A valine on a strand of the bacterial growth inhibitor PemK offers a binder two things at once: a backbone available for hydrogen bonding and a nonpolar side chain to cover. The starting design, a nanobody, lays its CDR3 loop along this part of the target.

Target sequence: MHKVGDIVLTPFPFTDLSGNKVRPALILGVQGGGDDVAVCFISSIPKNKSHKFDILIDSKDSYFPKTGLKLKSVIKATKIATLDKIVMLGKIGELDDKTMGKVKNVLKTYFEI

Starting nanobody: ELQLVESGGGLVQAGGSLTVSCAASGFPVNEVWMGWSRQAPGKERELVAGIYGEEEPSFADTVKGRFTISRDNAKNTLYLQMNSLKPEDTAMYYCARTIELRGSPDYFLYWGQGTQVTVSG

In silico complex, binder last:
């Protein structure tokens, strides 16, 4: 169902809808026959904040509509979670290969591998 | 002005079918994530189905194979077609869209007022 590079919406921090909050996330890995996925979260860019492991998704990029995002955003590559058999709200888009490559390189640096 | 107005609920016999509608105002239905949730008496609200752009729709396990979700972009309306209805499908059905907030990691769900579906027998 899901694959690496998909951008999905998922309830967060709760798996139900009690908080009316959902969060976009990038699928980094699919585990255990597809039951579990590893993700990192995506946020709109804070006015005065930048982190060296953050990867920009610029709303002016021609690929941007395919991400499914509506605002200039950052991939918080080091804000990683495993989502275990959670019913997601579904896929909203996908990351291009070039940007996914940047994510992989940041993770190699972060994990010292 | 942003509005979501559900309609089409009613009483239906078990095994029957019903379509509920969500008329949207203030935004095109094909430009945001939209979906349906439901809440039965004494239970938590649960996601039923979602759709975004040209991506495959998503469904709760409890309704897979029985329900379909669709849009009519010309009427700016979201639909939930419910087949093979069971008494356990009895609930208030709510239409939803996502709202992005600048500077927040979170999107919020905006809900309509809901339409009651009651499955007897």
């Amino acid at each position: 169902m899901h694959k690496v590079g998909d951008i999905v919406l998922t309830p967060f921090p709760f798996t139900d809808l009690s908080g009316n909050k959902v969060r976009p996330a990038l699928i980094l890995g699919v585990q255990g026959g597809g039951d579990d996925v590893a993700v990192c979260f995506i946020s709109s860019i804070p006015k005065n904040k930048s982190h060296k492991f953050d990867i920009l998704i610029d709303s002016k990029d021609s690929y941007f509509p395919k991400t499914g995002l509506k605002l200039k955003s950052v991939i918080k590559a080091t804000k990683i979670a495993t989502l275990d058999k959670i019913v997601m709200l579904g896929k909203i888009g996908e990351l291009d290969d070039k940007t996914m490559g940047k994510v992989k390189n940041v993770l190699k640096t972060y994990f010292e591998i | 002005e942003l509005q979501l107005v559900e309609s089409g609920g009613g009483l239906v016999q078990a095994g029957g079918s019903l379509t509920v509608s969500c008329a949207a105002s203030g935004f095109p239905v094909n430009e945001v994530w939209m979906g349906w949730s439901r809440q039965a008496p004494g239970k938590e609200r649960e996601l039923v189905a979602g759709i975004y752009g040209e991506e495959e729709p998503s469904f709760a396990d409890t309704v897979k194979g029985r329900f379909t979700i669709s849009r009519d972009n010309a009427k700016n309306t979201l639909y939930l077609q419910m087949n093979s209805l069971k008494p356990e499908d009895t609930a208030m059905y709510y239409c939803a869209r996502t709202i992005e907030l600048r500077g927040s990691p979170d999107y919020f769900l905006y809900w309509g007022q809901g339409t009651q579906v009651t499955v007897s027998g």

Every structure and binding outcome described here comes from computational prediction rather than measurement. Residues are numbered sequentially along each chain, without an antibody numbering scheme. Each step changes the nanobody and is compared with the working design, the best one up to that point.

## Step 1: Pro105 and Asp106

With leucine in place of Pro105 and isoleucine in place of Asp106, both in CDR3, predicted affinity falls sharply. Originally the proline rests against the target's Arg23, while the aspartate forms a salt bridge with that arginine and touches Lys21. The variant has no reliable pose and is dropped. Losing the charge pair is a plausible cause, though the proline's rigidity disappears too.

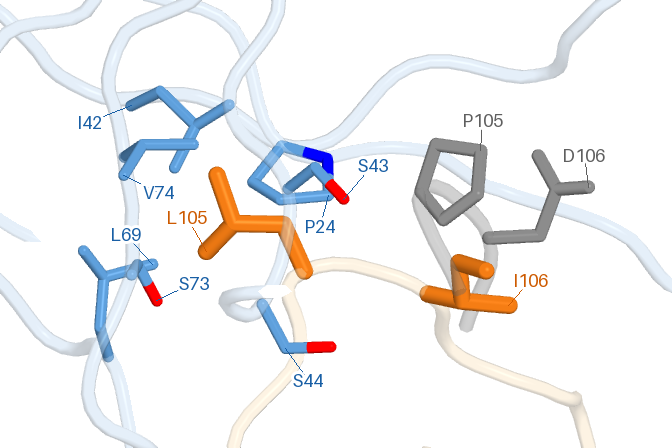
Leucine and isoleucine in place of Pro105 and Asp106, overlaid on the earlier pose near target Pro24, Ser43 and Ser44, with old side chains gray, new ones orange and target residues blue. Each close-up shows one of several predicted models, with close polar atoms joined by dashes; the text goes by what most predictions agree on, which may be fewer bonds.

## Step 2: Gly103 and Leu109

Aspartate in place of Gly103 and glutamate in place of Leu109 are together predicted to be very harmful, so the starting design stays. In CDR3, Gly103 only grazes the target, whereas Leu109 covers target Val22 and shares a backbone hydrogen bond with Asn20. The variant cannot be placed with confidence. A carboxylate would suit the nonpolar valine poorly, but either change could be responsible.

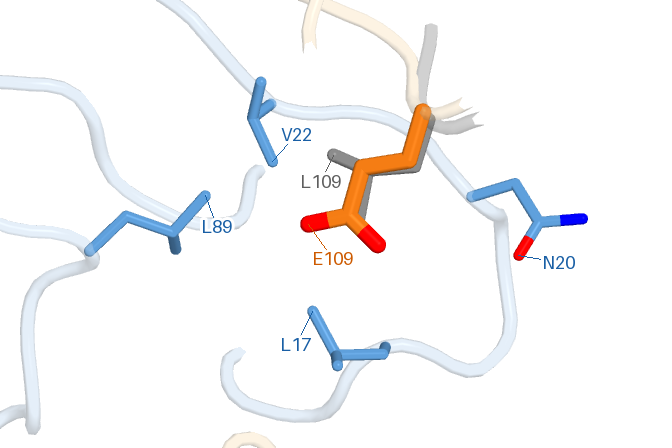
Glutamate in place of Leu109, overlaid on the earlier pose near target Asn20, Val22 and Leu89.

## Step 3: Glu31

Serine in place of Glu31, in CDR1, leaves predicted affinity about the same. Both residues hydrogen-bond to the target's Lys70 through their own backbone, which probably explains why the side chain matters little. The glutamate is retained.

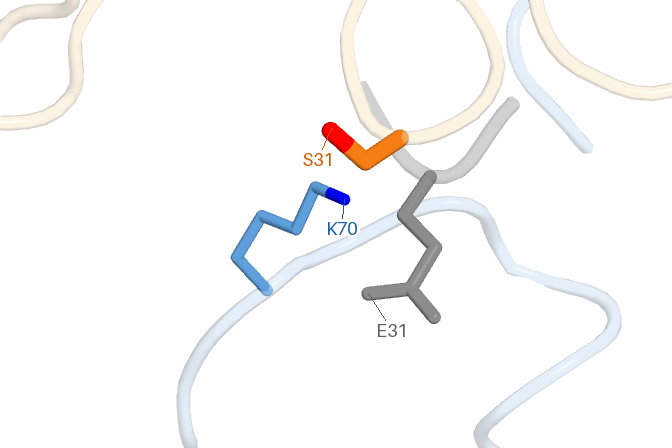
Serine in place of Glu31, beside target Lys70.

## Step 4: Tyr107

Tryptophan in place of Tyr107, in CDR3, raises predicted affinity and enters the working design. Like the tyrosine, it lies against target Leu9 and Val22 and pairs with the Val22 backbone. The larger ring gives up target Pro24 and reaches Lys70 and Ile92.

The whole nanobody also shifts. Its framework Leu47 now meets target Leu17, Ile86 and Val87, while its Glu31 and Trp33 lose their hydrogen bonds and Trp33 leaves target Leu9. The gain may reflect broader nonpolar contact across the interface as much as the ring itself.

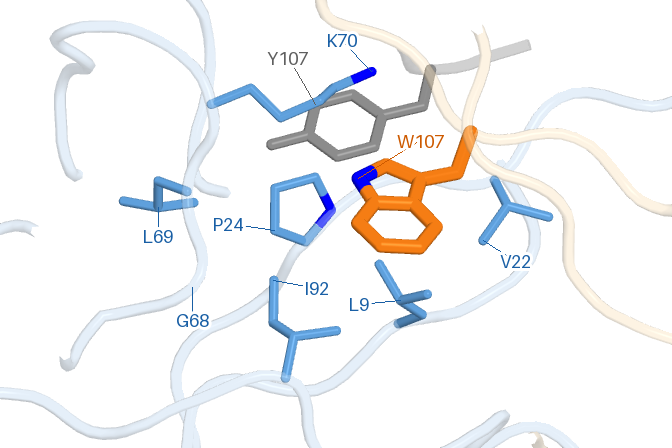
Tryptophan in place of Tyr107, among target Leu9, Val22, Lys70 and Ile92.

## Step 5: Tyr52 and Leu109

With aspartate in place of Tyr52 and methionine in place of Leu109, predicted affinity increases, and both are carried forward. In CDR2, the aspartate keeps a hydrogen bond to the backbone of target Lys91 but sheds the tyrosine's packing against Gly90 and Lys91. The flexible methionine preserves the backbone bond to target Asn20 and the contact with Val22, and leans on Asn20 instead of Leu89.

Elsewhere, binder Trp33 gains a hydrogen bond to the backbone of target Met88, and binder Leu101 loses one to target Lys70. Neither change can be credited alone.

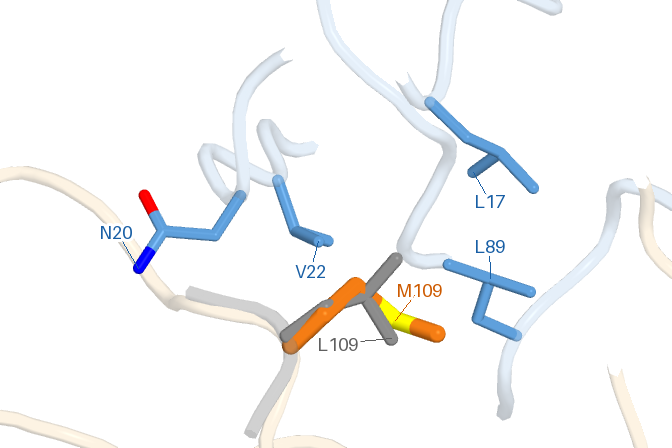
Methionine in place of Leu109, near target Leu17, Asn20, Val22 and Leu89.

## Step 6: Phe108

Tryptophan in place of Phe108, in CDR3, is predicted to be harmless but no real help, and is not kept. The phenylalanine touches target Asn20, and the tryptophan extends to Lys21 as well. Binder Met109 and Trp111 also pick up contacts, yet these additions bring no clear predicted benefit.

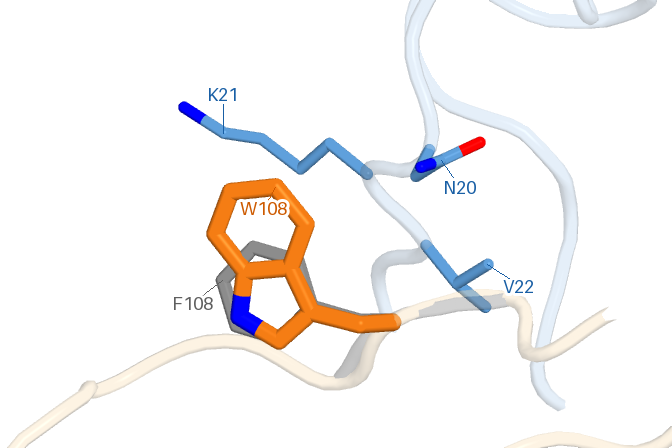
Tryptophan in place of Phe108, beside target Asn20, Lys21 and Val22.

## Step 7: Trp107

Isoleucine in place of Trp107 causes a large decrease in predicted affinity, so the tryptophan stays. In the working design its ring spans target Leu9, Val22, Pro24, Lys70 and Ile92, but with isoleucine no dependable pose emerges. Being nonpolar is apparently insufficient here, perhaps because a short, branched side chain cannot cover the surface that a flat ring does.

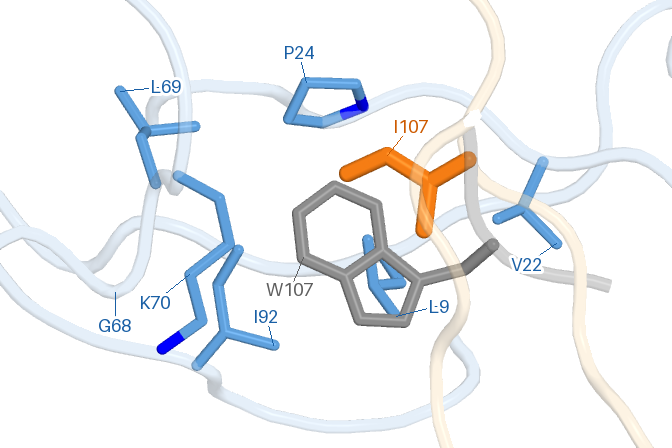
Isoleucine in place of Trp107, with target Leu9, Val22, Pro24, Lys70 and Ile92.

## Step 8: Glu55

With phenylalanine in place of Glu55, in CDR2, predicted affinity is essentially unchanged. Both side chains touch target Met1, but only glutamate hydrogen-bonds to its backbone. Chain ends are often mobile, so that bond may be worth little. The working design keeps Glu55.

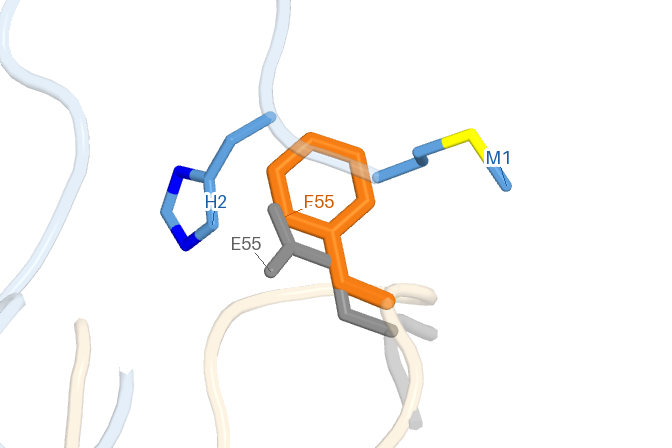
Phenylalanine in place of Glu55, near target Met1 and His2.

## Step 9: Trp107 and Phe108

Tyrosine in place of Trp107, together with arginine in place of Phe108, is predicted to be helpful, and the pair is adopted. The restored tyrosine holds target Leu9 and Val22, including the backbone bond, but does not reach Pro24, Lys70 or Ile92. The arginine merely brushes target Asn20 and Val22, where phenylalanine had rested against Asn20.

Binder Pro105 gains contact with target Ser43 and Ser44, and binder Met109 with target Leu89, while some contacts elsewhere lapse. The contacts do not clearly explain the gain. Arginine may suit a largely exposed position, but it is never tested alone.

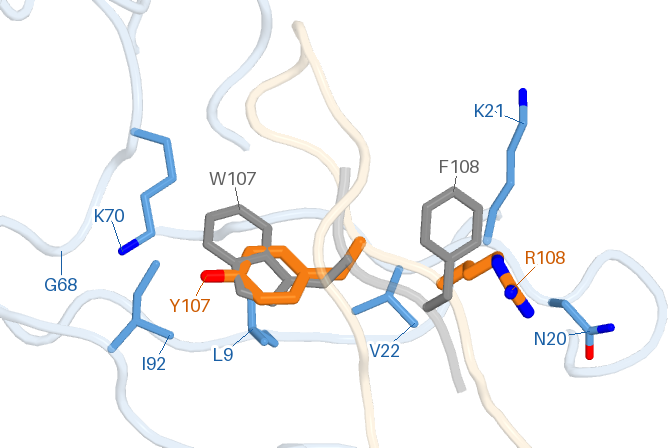
Tyrosine and arginine in place of Trp107 and Phe108, near target Leu9, Asn20 and Val22.

## Step 10: Gly103

Serine in place of Gly103 makes no appreciable difference to predicted affinity and is not carried forward. Either residue only skims target Leu71, suggesting that this part of CDR3 has room for a small side chain but little use for it.

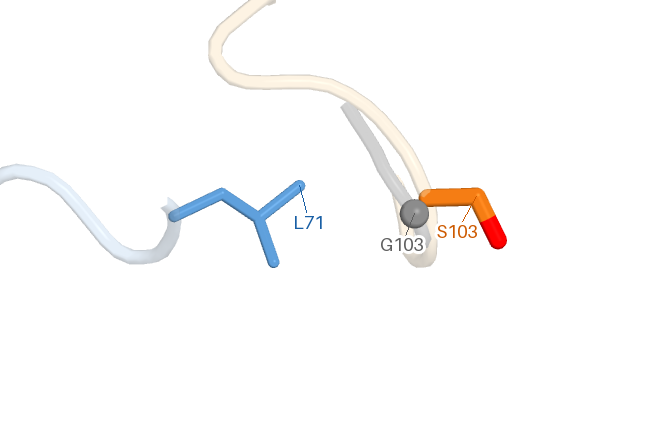
Serine in place of Gly103, near target Leu71.

## Step 11: Trp33

With glutamine in place of Trp33, predicted affinity falls steeply. This CDR1 tryptophan lies against target Leu89 and Gly90, and without it the nanobody's placement becomes uncertain. A glycine leaves the backbone open to a broad ring, a fit that flexible, polar glutamine probably cannot reproduce. Trp33 stays.

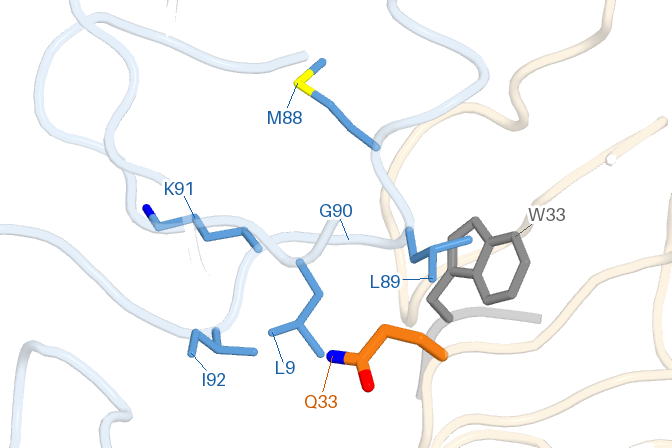
Glutamine in place of Trp33, with target Leu9 and the stretch from Met88 to Ile92.

## Step 12: Met109

Glutamine in place of Met109 is predicted to be very harmful and is rejected. The backbone bond to target Asn20 and the contact with Leu89 survive, but packing against Asn20 and Val22 is lost. Binder Trp111 also loses its hydrogen bond to target Asn20. Since glutamine and methionine are similar in size, the likely problem is a polar amide beside the target's nonpolar valine.

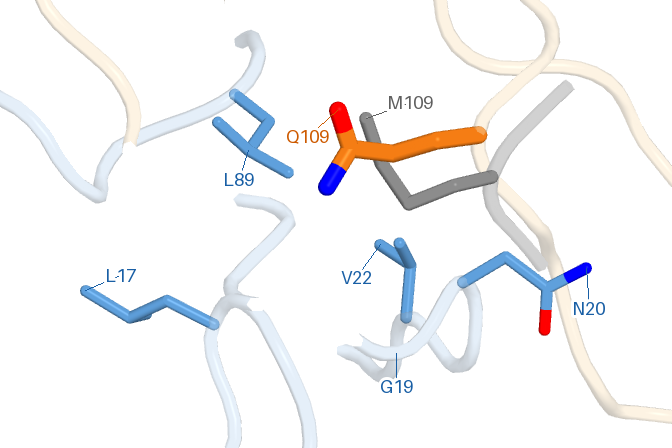
Glutamine in place of Met109, near target Asn20, Val22 and Leu89.

## Step 13: Pro105

With glutamine in place of Pro105, predicted affinity decreases, and the proline remains. Proline sits against target Ser43, Ser44 and Leu71. Glutamine leaves Ser43, reaches target Pro24 and Leu69, and hydrogen-bonds to Ser73 and the backbones of Lys70 and Leu71. Meanwhile, binder Glu100 stops packing against target Lys70. The new bonds may fail to repay the cost of stripping water from polar groups and loosening a loop that proline had stiffened.

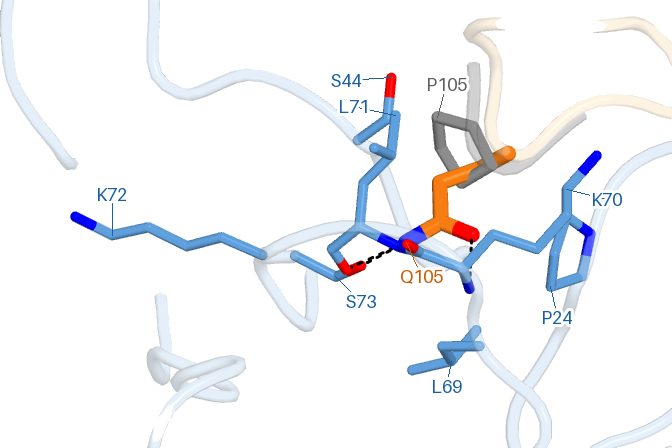
Glutamine in place of Pro105, among target Ser44, Lys70, Leu71 and Ser73.

## Step 14: Glu100 and Tyr107

Phenylalanine in place of Glu100 and tryptophan in place of Tyr107 bring a large fall in predicted affinity, and neither is kept. In the working CDR3, Glu100 forms a salt bridge with target Lys70, and Tyr107 covers target Leu9 and Val22. The variant yields no trustworthy pose. Because tryptophan is accepted in step 4, suspicion falls on the lost salt bridge, although the surrounding sequence now differs.

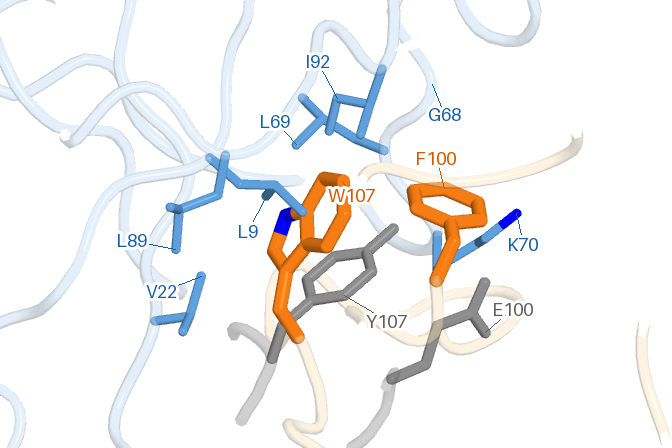
Phenylalanine and tryptophan in place of Glu100 and Tyr107, overlaid on the earlier pose near target Leu9, Val22 and Lys70.

## Step 15: Tyr107

Threonine in place of Tyr107 sharply lowers predicted affinity and is discarded. It still touches target Val22 and pairs with its backbone, but no longer reaches Leu9. The nanobody shifts, pulling its Thr98 off target Val22 and its Pro105 off target Ser43 and Ser44. As with isoleucine, a small branched residue seems unable to seat the loop as an aromatic ring does.

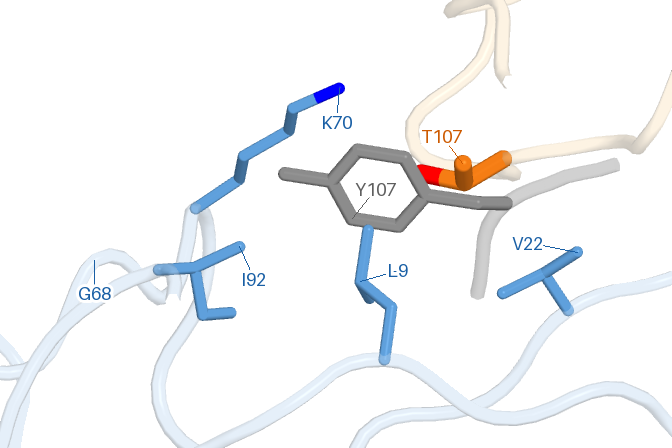
Threonine in place of Tyr107, with target Leu9, Val22, Lys70 and Ile92.

## Step 16: Ser104 and Asp106

Isoleucine in place of Ser104, with asparagine in place of Asp106, is predicted to be strongly harmful, leaving the working design as it is. Ser104 hardly meets target Leu71, whereas Asp106 forms the salt bridge with target Arg23. No reliable pose is found for the variant. Asparagine keeps aspartate's shape without its charge, which echoes step 1, but the bulky isoleucine could also disturb CDR3.

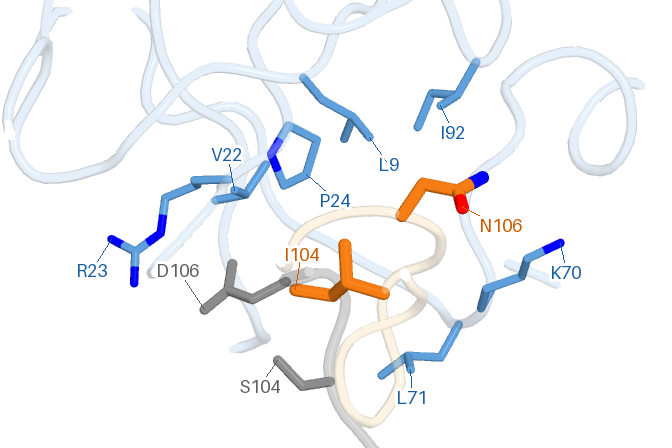
Isoleucine and asparagine in place of Ser104 and Asp106, overlaid on the earlier pose near target Arg23 and Leu71.

## Step 17: Thr98 and Pro105

With isoleucine in place of Thr98 and leucine in place of Pro105, predicted affinity decreases greatly, and both are dropped. Thr98, at the base of CDR3, touches target Leu9, Val22 and Leu89, and isoleucine loses Leu9. The leucine at 105 exchanges target Leu71 for Pro24, and binder Trp111 loses its bond to target Asn20. These modest differences hardly explain so large an effect, though crowding or a looser loop may contribute.

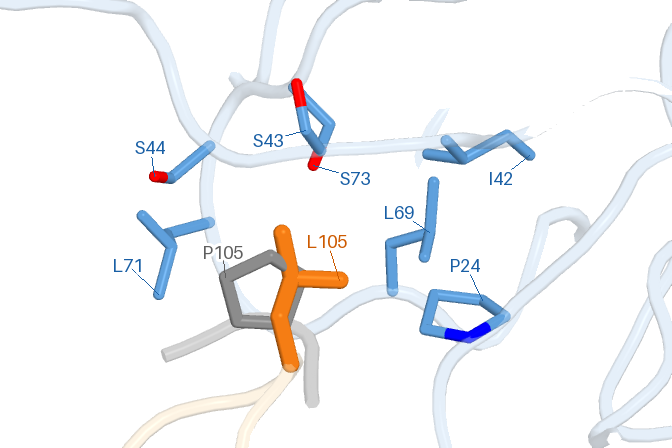
Leucine in place of Pro105, near target Pro24, Ser43, Ser44 and Leu71.

## Step 18: Thr98 and Gly103

Valine in place of Thr98 and alanine in place of Gly103 lower predicted affinity and are not adopted. Valine meets target Leu9, Val22 and Leu89 just as threonine does, while alanine lacks even glycine's faint contact with target Leu71. The contacts leave the loss unexplained. Threonine's hydroxyl or glycine's backbone freedom may help shape the loop.

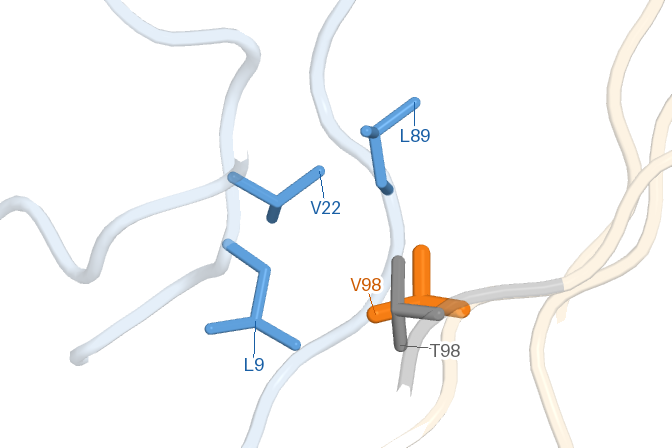
Valine in place of Thr98, with target Leu9, Val22 and Leu89.

## The resulting design and its site

The best design overall is the one from step 9: ELQLVESGGGLVQAGGSLTVSCAASGFPVNEVWMGWSRQAPGKERELVAGIDGEEEPSFADTVKGRFTISRDNAKNTLYLQMNSLKPEDTAMYYCARTIELRGSPDYRMYWGQGTQVTVSG

It carries aspartate in place of Tyr52, arginine in place of Phe108 and methionine in place of Leu109. Its predicted affinity is far above that of the start, and its interface is modelled with confidence.

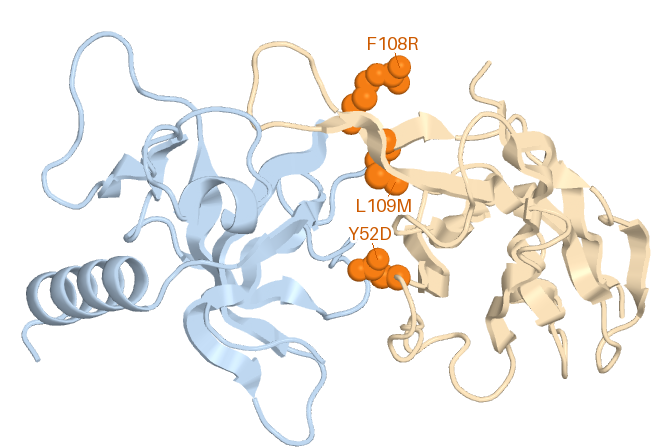
The whole final complex, with the target pale blue, the nanobody pale orange and the side chains that differ from the start as orange spheres.

The predictions favor a CDR3 whose backbone pairs with target Asn20 and Val22 while its side chains cover the nonpolar patch of Leu9, Val22 and Leu89. The clearest preferences in the binder are an aromatic ring at 107, a nonpolar methionine or leucine at 109, proline at 105, and tryptophan at 33 against target Leu89 and Gly90. Evidence from paired changes also supports keeping Thr98 and the acidic residues at 100 and 106, which meet target Lys70 and Arg23. Binder positions 31, 55 and 108 appear more tolerant, and 103 accepts serine.

The predictions argue against small branched residues at 107, polar replacements at 33 or 109, and removal of either CDR3 salt bridge. They also favor keeping the loop's proline over trading it for additional hydrogen bonds.